# Designing a minibinder against a Bacillus recombinase zinc beta ribbon domain-containing protein

Target sequence: MAVFTGKMICSHCEKLYKRKNERGIFKWVCQGYDNYSSCKRIIVDENRMVEFISRRLKIEERSEENIYNLIMHKVDRIQVSDKNDFIVHMVNQEPMYMKEGQIQY

Starting binder sequence: MLSEEELAALSPEEFAREFEAYHEDQPPPPGAYETFSAALKRKLPGSSRMEIERAMLELFTSDNPAAVLRELIRRQ

Modelled complex:
């Protein structure tokens, strides 16, 4: 099970994002765009999202596998806007609010 | 932070200012999302929980959240 499986929801078409592997770099793409051309092309880089969430949670774990497992269990769902902004809903915590520029590093 | 009832009584312009201020304070106060979403539900009583959640995202991402809220209220 990937870190965001069943959790990333397009705000426009309400379909789930699906995971794509581009030469070992994992991206998430709205199924409404990818399958039906009915939605905007919003691509989310998995590692950058994980890095951002990890930083906000101040995770001190050194193992990448363990970091991904922690995030998989702490994230409830992610709403994705058509401006590539996000609300990350957490299990038992306040949501994280993210602008597209905050993921670029 | 204002209560759910106080937030619900605000004009769209006042609500948008409170919502924007909430995002400038990171980490936000505990329970703030639930309080804002509940207040928004009071302003939009015909809206489902999913519609309220979408509205919260729209208010966050918009360049003019007061206008977004005015339109949502008008559609009730």
């Amino acid at each position: 099970m990937a870190v965001f499986t069943g959790k990333m929801i397009c705000s426009h078409c309400e379909k789930l994002y699906k995971r794509k592997n581009e030469r070992g770099i994992f991206k998430w793409v709205c199924q409404g765009y990818d399958n039906y051309s009915s939605c905007k092309r919003i691509i989310v880089d998995e590692n950058r999202m994980v890095e951002f969430i990890s930083r906000r949670l101040k995770i001190e774990e050194r193992s990448e596998e363990n970091i991904y497992n922690l995030i998989m269990h702490k994230v409830d769902r992610i709403q994705v806007s058509d401006k590539n902004d996000f609300i990350v809903h957490m299990v038992n915590q306040e949501p994280m609010y993210m602008k597209e520029g905050q993921i670029q590093y | 932070m204002l209560s759910e009832e106080e937030l619900a009584a605000l004009s769209p312009e006042e609500f948008a200012r409170e919502f924007e201020a909430y995002h400038e304070d990171q980490p936000p106060p505990p329970g703030a999302y639930e309080t804002f979403s509940a207040a928004l539900k009071r302003k939009l009583p015909g809206s489902s929980r999913m519609e309220i959640e979408r509205a919260m995202l729209e208010l966050f991402t918009s360049d003019n959240p007061a206008a977004v809220l005015r339109e949502l209220i008008r559609r009730q």

All structures and binding changes here are computational predictions, and none is confirmed by measurement.

## Design 1

Q: In which direction do binder substitutions E53->K and L57->K shift affinity relative to the starting baseline?

A: Downward; predicted affinity drops sharply. In binder helix 4, E53 forms a salt bridge with target R77 and a backbone hydrogen bond to Q79, while L57 packs against target Q79, S81 and I87. The variant cannot be placed reliably. Lysines may repel R77 and suit the greasy I87 poorly.

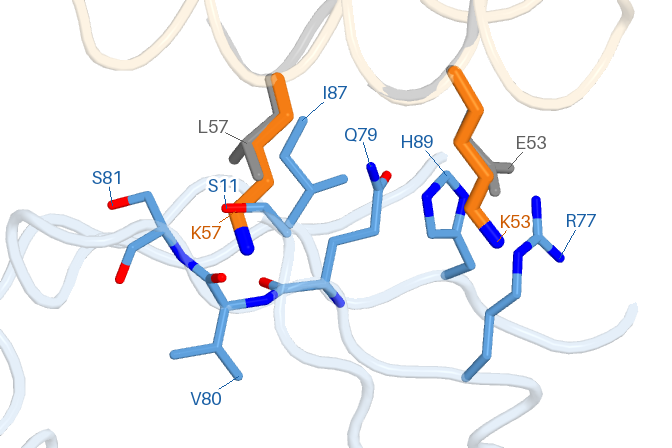
E53->K and L57->K overlaid on the earlier pose, with old side chains gray, new ones orange, and target residues including R77, Q79 and I87 blue. Only one of the repeated predictions is pictured each time, with dashes for its possible hydrogen bonds; the text follows the consensus of the predictions, so the two can differ.

## Design 2

Q: Is the Q26->N, F60->M variant a weaker or stronger partner?

A: Weaker, the prediction suggests. Binder loop residue Q26 makes no lasting contact, but F60 in helix 4 rests against target D85, Y97, M98 and K99, with a backbone hydrogen bond to K99. The new binding mode is uncertain. Losing the ring is a plausible cause, though both substitutions could contribute.

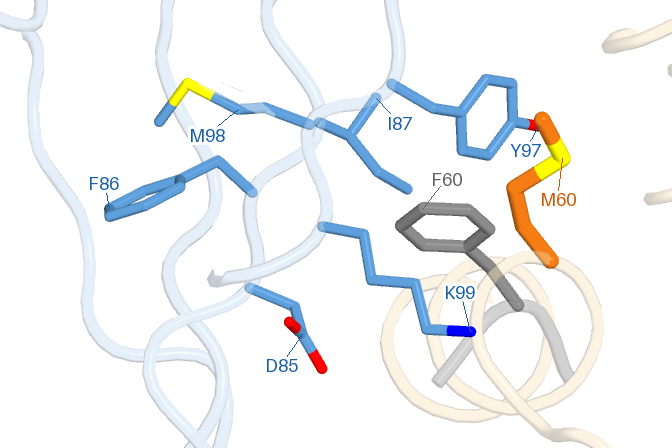
F60->M beside target D85, Y97, M98 and K99.

## Design 3

Q: How do E53->W and F60->V change affinity?

A: They are predicted to lower it greatly, and no dependable pose emerges. Tryptophan cannot form a salt bridge with target R77, and valine is probably too short to cover target Y97 and M98.

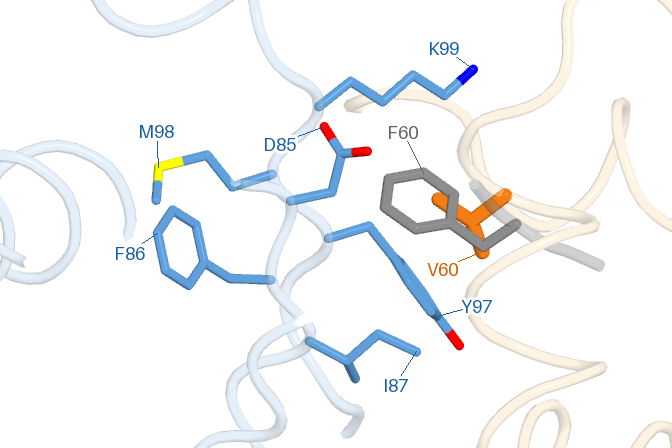
F60->V beside target Y97, M98 and K99.

## Design 4

Q: Does the H23->M, F60->Y variant lose or gain affinity?

A: It loses much of its predicted affinity. H23 in binder helix 2 leans on target Y97, as F60 does. Tyrosine keeps the ring, but its hydroxyl may fit badly there. With two substitutions and an unresolved pose, the cause stays open.

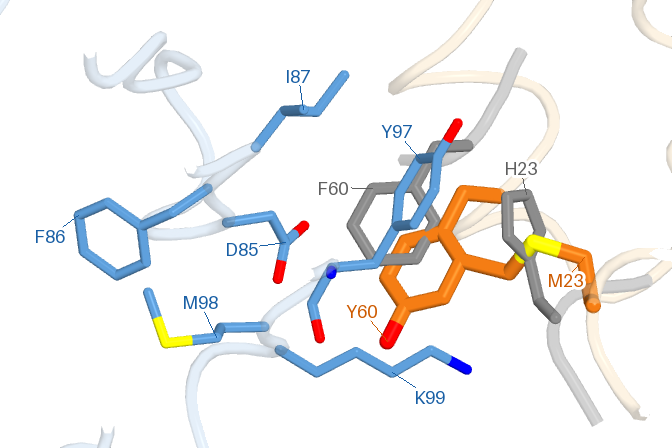
F60->Y and H23->M with target Y97, M98 and K99.

## Design 5

Q: Are M50->L and E53->T positive, negative or null for affinity?

A: Negative, by prediction. Neither side chain at binder position 50, in helix 4, holds a steady contact. T53 keeps the backbone hydrogen bond to target Q79 and packs against it, but lacks the bridge to R77. These contacts do not establish which substitution is responsible.

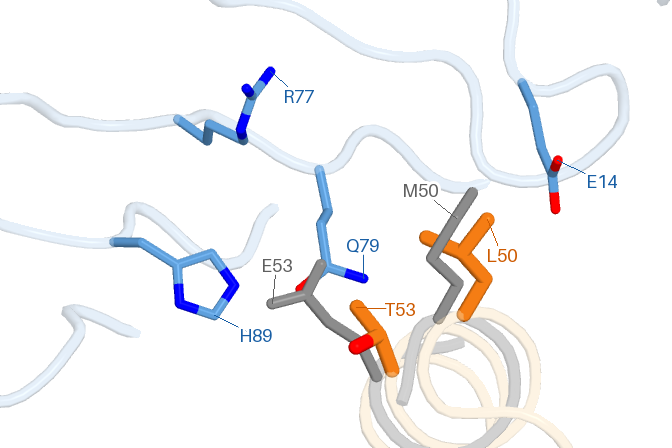
E53->T and M50->L with target E14, R77 and Q79.

## Design 6

Q: Is the E34->P, E53->D variant an improvement or a regression in binding?

A: A large predicted regression, with no trustworthy pose. Proline removes a like charge near target E94, but may distort binder helix 3, whose A32 and Y33 make backbone hydrogen bonds to that residue. Aspartate keeps the charge facing target R77 on a shorter arm.

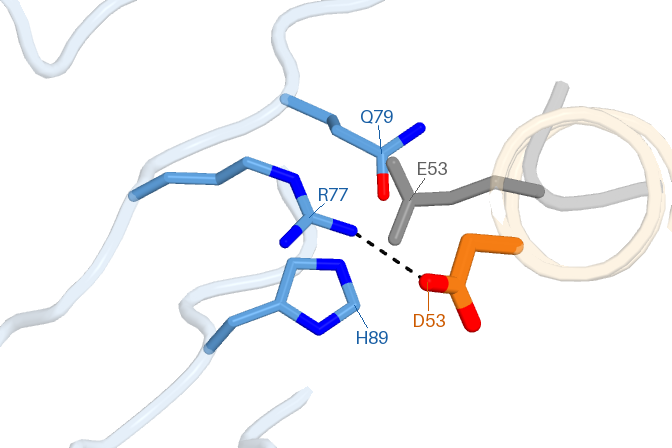
E53->D near target R77, Q79 and H89.

## Design 7

Q: Which way do H23->Y and F60->Q shift affinity?

A: Downward; computed affinity falls steeply. Both binder positions touch target Y97 in the baseline, and the variant's placement is unclear. Polar glutamine is probably a poor stand-in for phenylalanine, and the larger tyrosine might crowd the site.

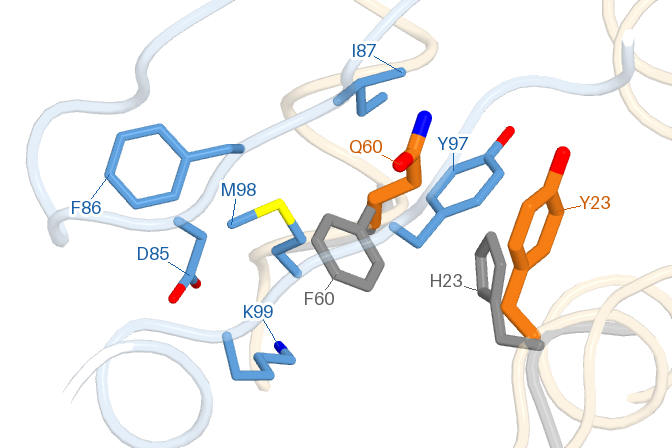
F60->Q and H23->Y laid onto the earlier pose, near target Y97, M98 and K99.

## Design 8

Q: Is the P27->N, T61->V variant a weaker or stronger partner?

A: Stronger, the prediction suggests, and both substitutions enter the baseline. Binder loop position 27 has no steady contact before or after. T61 in helix 4 touches target S81 and D85 and hydrogen-bonds to D85 and, through a backbone contact, K83. V61 simply packs against D85, so the hydroxyl appears dispensable. The contacts do not explain the gain.

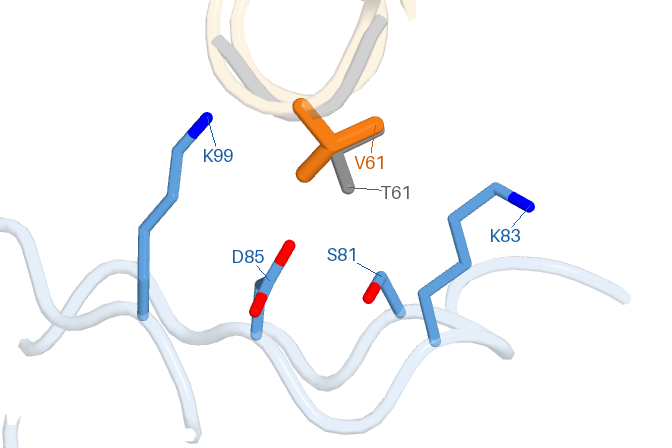
T61->V beside target S81, K83 and D85.

## Design 9

Q: How do A32->V and F60->L change affinity?

A: They are expected to lower it substantially, and the complex is not reliably modelled. In this baseline, binder F60 lies against target I87, Y97, M98 and K99. Leucine is hydrophobic but lacks a flat face. Branched valine may also disturb helix 3 where A32 makes its backbone bond to target E94.

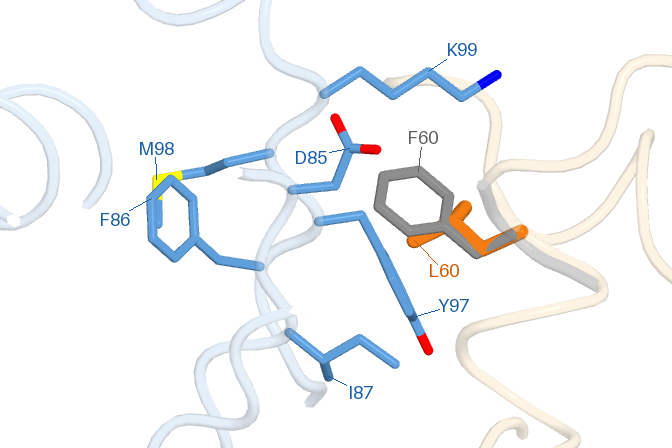
F60->L beside target I87, Y97, M98 and K99.

## Design 10

Q: Does the E53->P, R54->N variant lose or gain affinity?

A: It gains predicted affinity and becomes the baseline. Two salt bridges from binder helix 4 disappear: E53 to target R77, and R54 to target E14. P53 keeps the backbone bond to target Q79, while N54 only grazes E14 and Q79. Proline may stiffen this early part of the helix, but the pair's effects cannot be separated here.

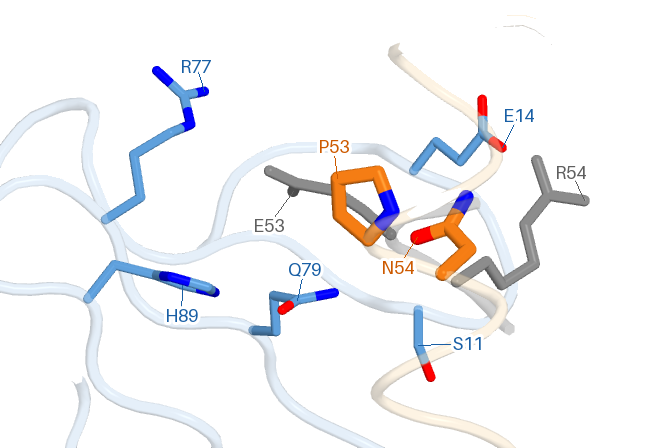
E53->P and R54->N with target E14, R77 and Q79.

## Design 11

Q: Are Y22->F and N54->Y positive, negative or null for affinity?

A: Strongly negative, by prediction, leaving the pose in doubt. Y22 in binder helix 2 packs against target Y97 and hydrogen-bonds to E94 and Y97. Phenylalanine lacks its hydroxyl, and tyrosine at 54 adds bulk near target E14. Either could hurt.

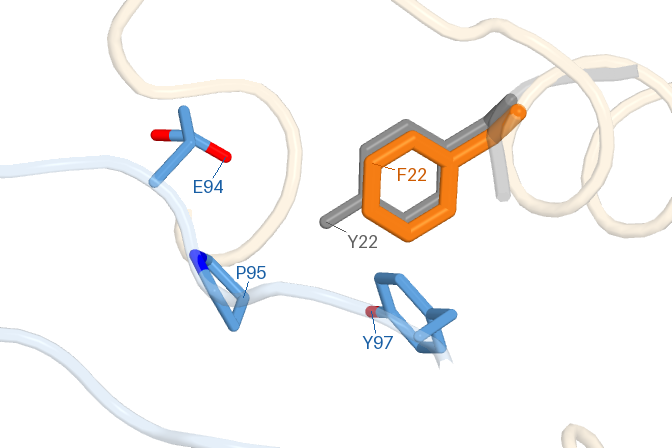
Y22->F overlaid on the earlier pose, near target E94, P95 and Y97.

## Design 12

Q: Is F60->M alone an improvement or a regression in binding?

A: A large predicted regression, without a credible pose. This isolates binder position 60. Flexible methionine apparently cannot replace a rigid ring against target I87, Y97, M98 and K99, which fits the losses in every earlier design that changes F60.

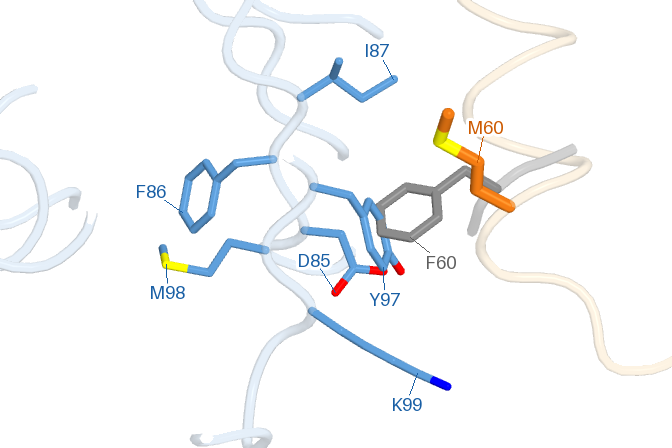
F60->M beside target I87, Y97, M98 and K99.

## Design 13

Q: Which way do Q26->N and P30->E shift affinity?

A: Downward; expected affinity drops heavily, and no firm placement results. In the binder loop, Q26 has no steady partner and P30 just brushes target E94. Glutamate could repel E94, and losing proline could loosen the loop, but neither idea is tested separately.

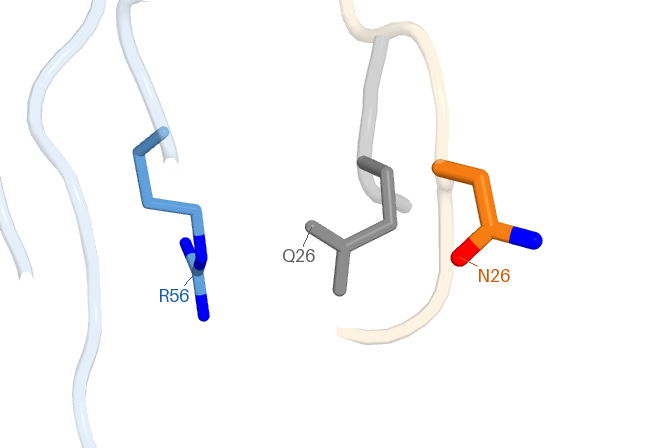
Q26->N with target R56.

## Design 14

Q: Is the N54->R variant a weaker or stronger partner?

A: Weaker, the prediction suggests. Arginine restores the salt bridge to target E14, while binder Y22 loses its hydrogen bond to target E94. Gaining a charge pair at one spot may shift the fit at another.

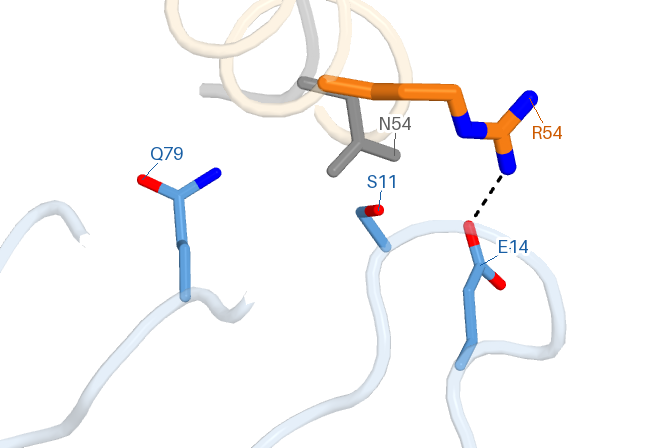
N54->R near target S11, E14 and Q79.

## Design 15

Q: How does M56->E change affinity?

A: It is predicted to lower it greatly. M56 in binder helix 4 only lightly touches target I87 and Y97, yet the variant finds no convincing pose. A charge may be costly beside these nonpolar surfaces, or methionine may support the binder's own fold.

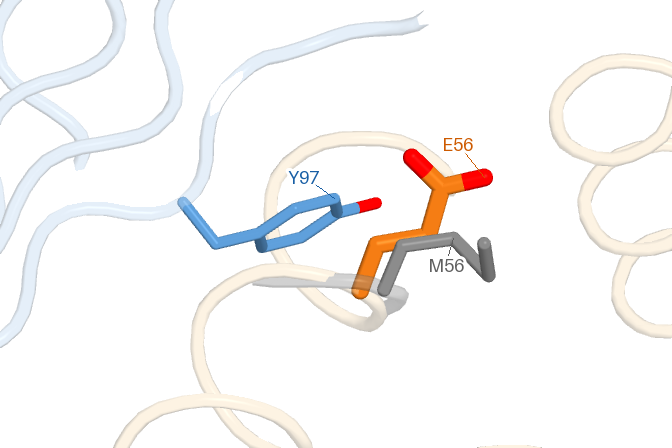
M56->E near target Y97.

## Design 16

Q: Does the Y22->R, D63->R variant lose or gain affinity?

A: It loses heavily in predicted affinity. R22 keeps none of tyrosine's contacts with target E94 and Y97, and binder loop position 63 stays unengaged. Binder P28, A32 and Y33 also let go of E94, while binder Q26 picks up target Y97 and K99. The interface seems to slip, perhaps for want of Y22.

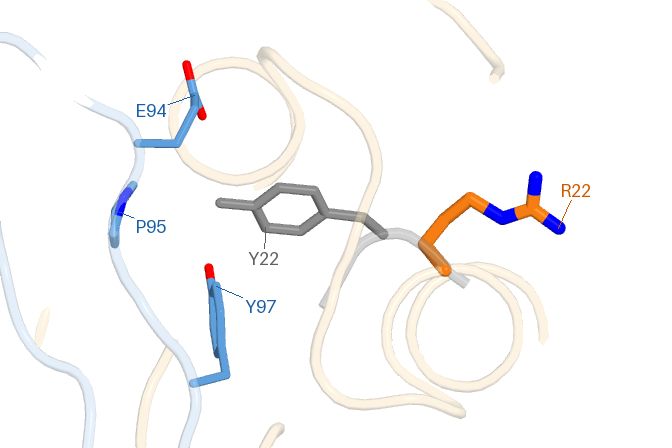
Y22->R near target E94, P95 and Y97.

## Design 17

Q: Is Y33->V positive, negative or null for affinity?

A: Strongly negative, by prediction. Y33 in binder helix 3 lies against target H89 and P95 and makes a backbone hydrogen bond to E94. The variant's pose is uncertain, but valine is probably too small to span the two rings.

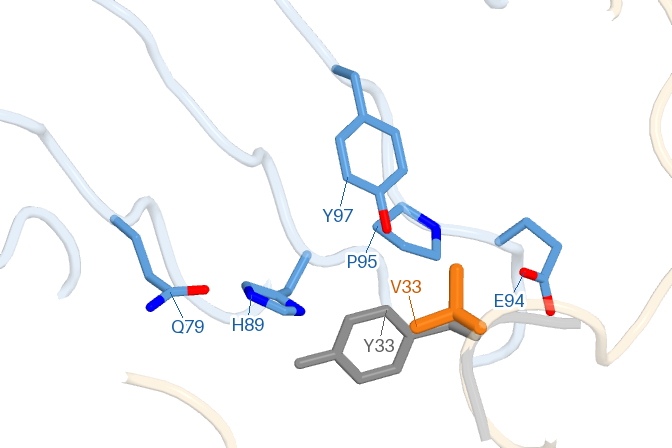
Y33->V laid onto the earlier pose, near target H89, E94 and P95.

## Design 18

Q: Is P53->D an improvement or a regression in binding?

A: A predicted regression. Aspartate forms a salt bridge with target R77 and keeps the backbone bond to Q79. Binder M50 now touches target E14, but binder F60 loses target I87. Proline may position helix 4 in a way that outweighs the charge pair.

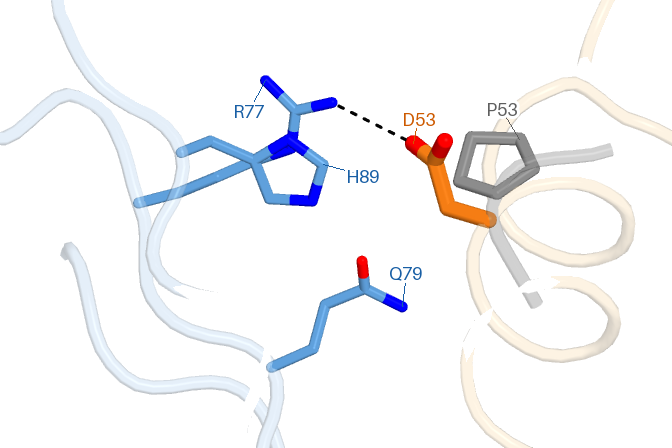
P53->D near target R77, Q79 and H89.

## Design 19

Q: Which way does H23->L shift affinity?

A: Upward; predicted affinity rises, and the substitution is kept. Both side chains pack from binder helix 2 onto target Y97. Leucine may offer that ring a more hydrophobic surface and favor the helix.

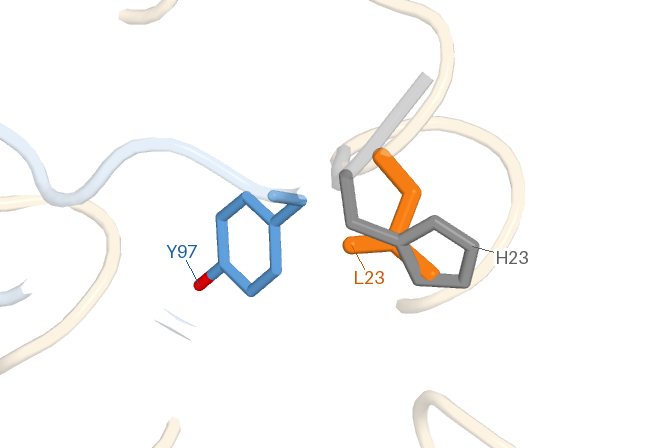
H23->L beside target Y97.

## The resulting binder

The best design carries H23->L, P27->N, E53->P, R54->N and T61->V. It is predicted to bind far better than the start, with a confidently modelled interface.

Final binder sequence: MLSEEELAALSPEEFAREFEAYLEDQNPPPGAYETFSAALKRKLPGSSRMEIPNAMLELFVSDNPAAVLRELIRRQ

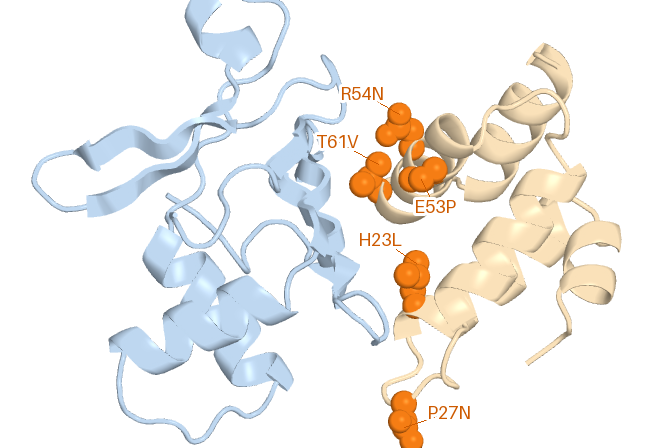
The final complex, with the target pale blue, the binder pale orange and the substituted side chains as orange spheres.

## What this target wants

The predictions favor hydrophobic and aromatic packing on the target's strands. Binder F60 covers target I87, Y97, M98 and K99, and every design replacing it fares worse. Binder Y22 and L23 also meet target Y97, with Y22 hydrogen-bonding to it and to E94. Binder Y33 supplies a ring for target H89 and P95, and joins A32 in backbone bonds to E94. Binder L57 rests on target Q79, S81 and I87, and V61 on K83 and D85, although neither is tested alone.

Near target Q79 and E14, the predictions favor compact, neutral residues: binder P53 keeps a backbone bond to Q79, and N54 hydrogen-bonds to E14 in the final model. They argue against shrinking binder Y33, replacing F60, putting an acid at 56 and, less certainly, altering Y22. They also caution against chasing salt bridges, since restoring one to either target R77 or E14 lowers predicted affinity.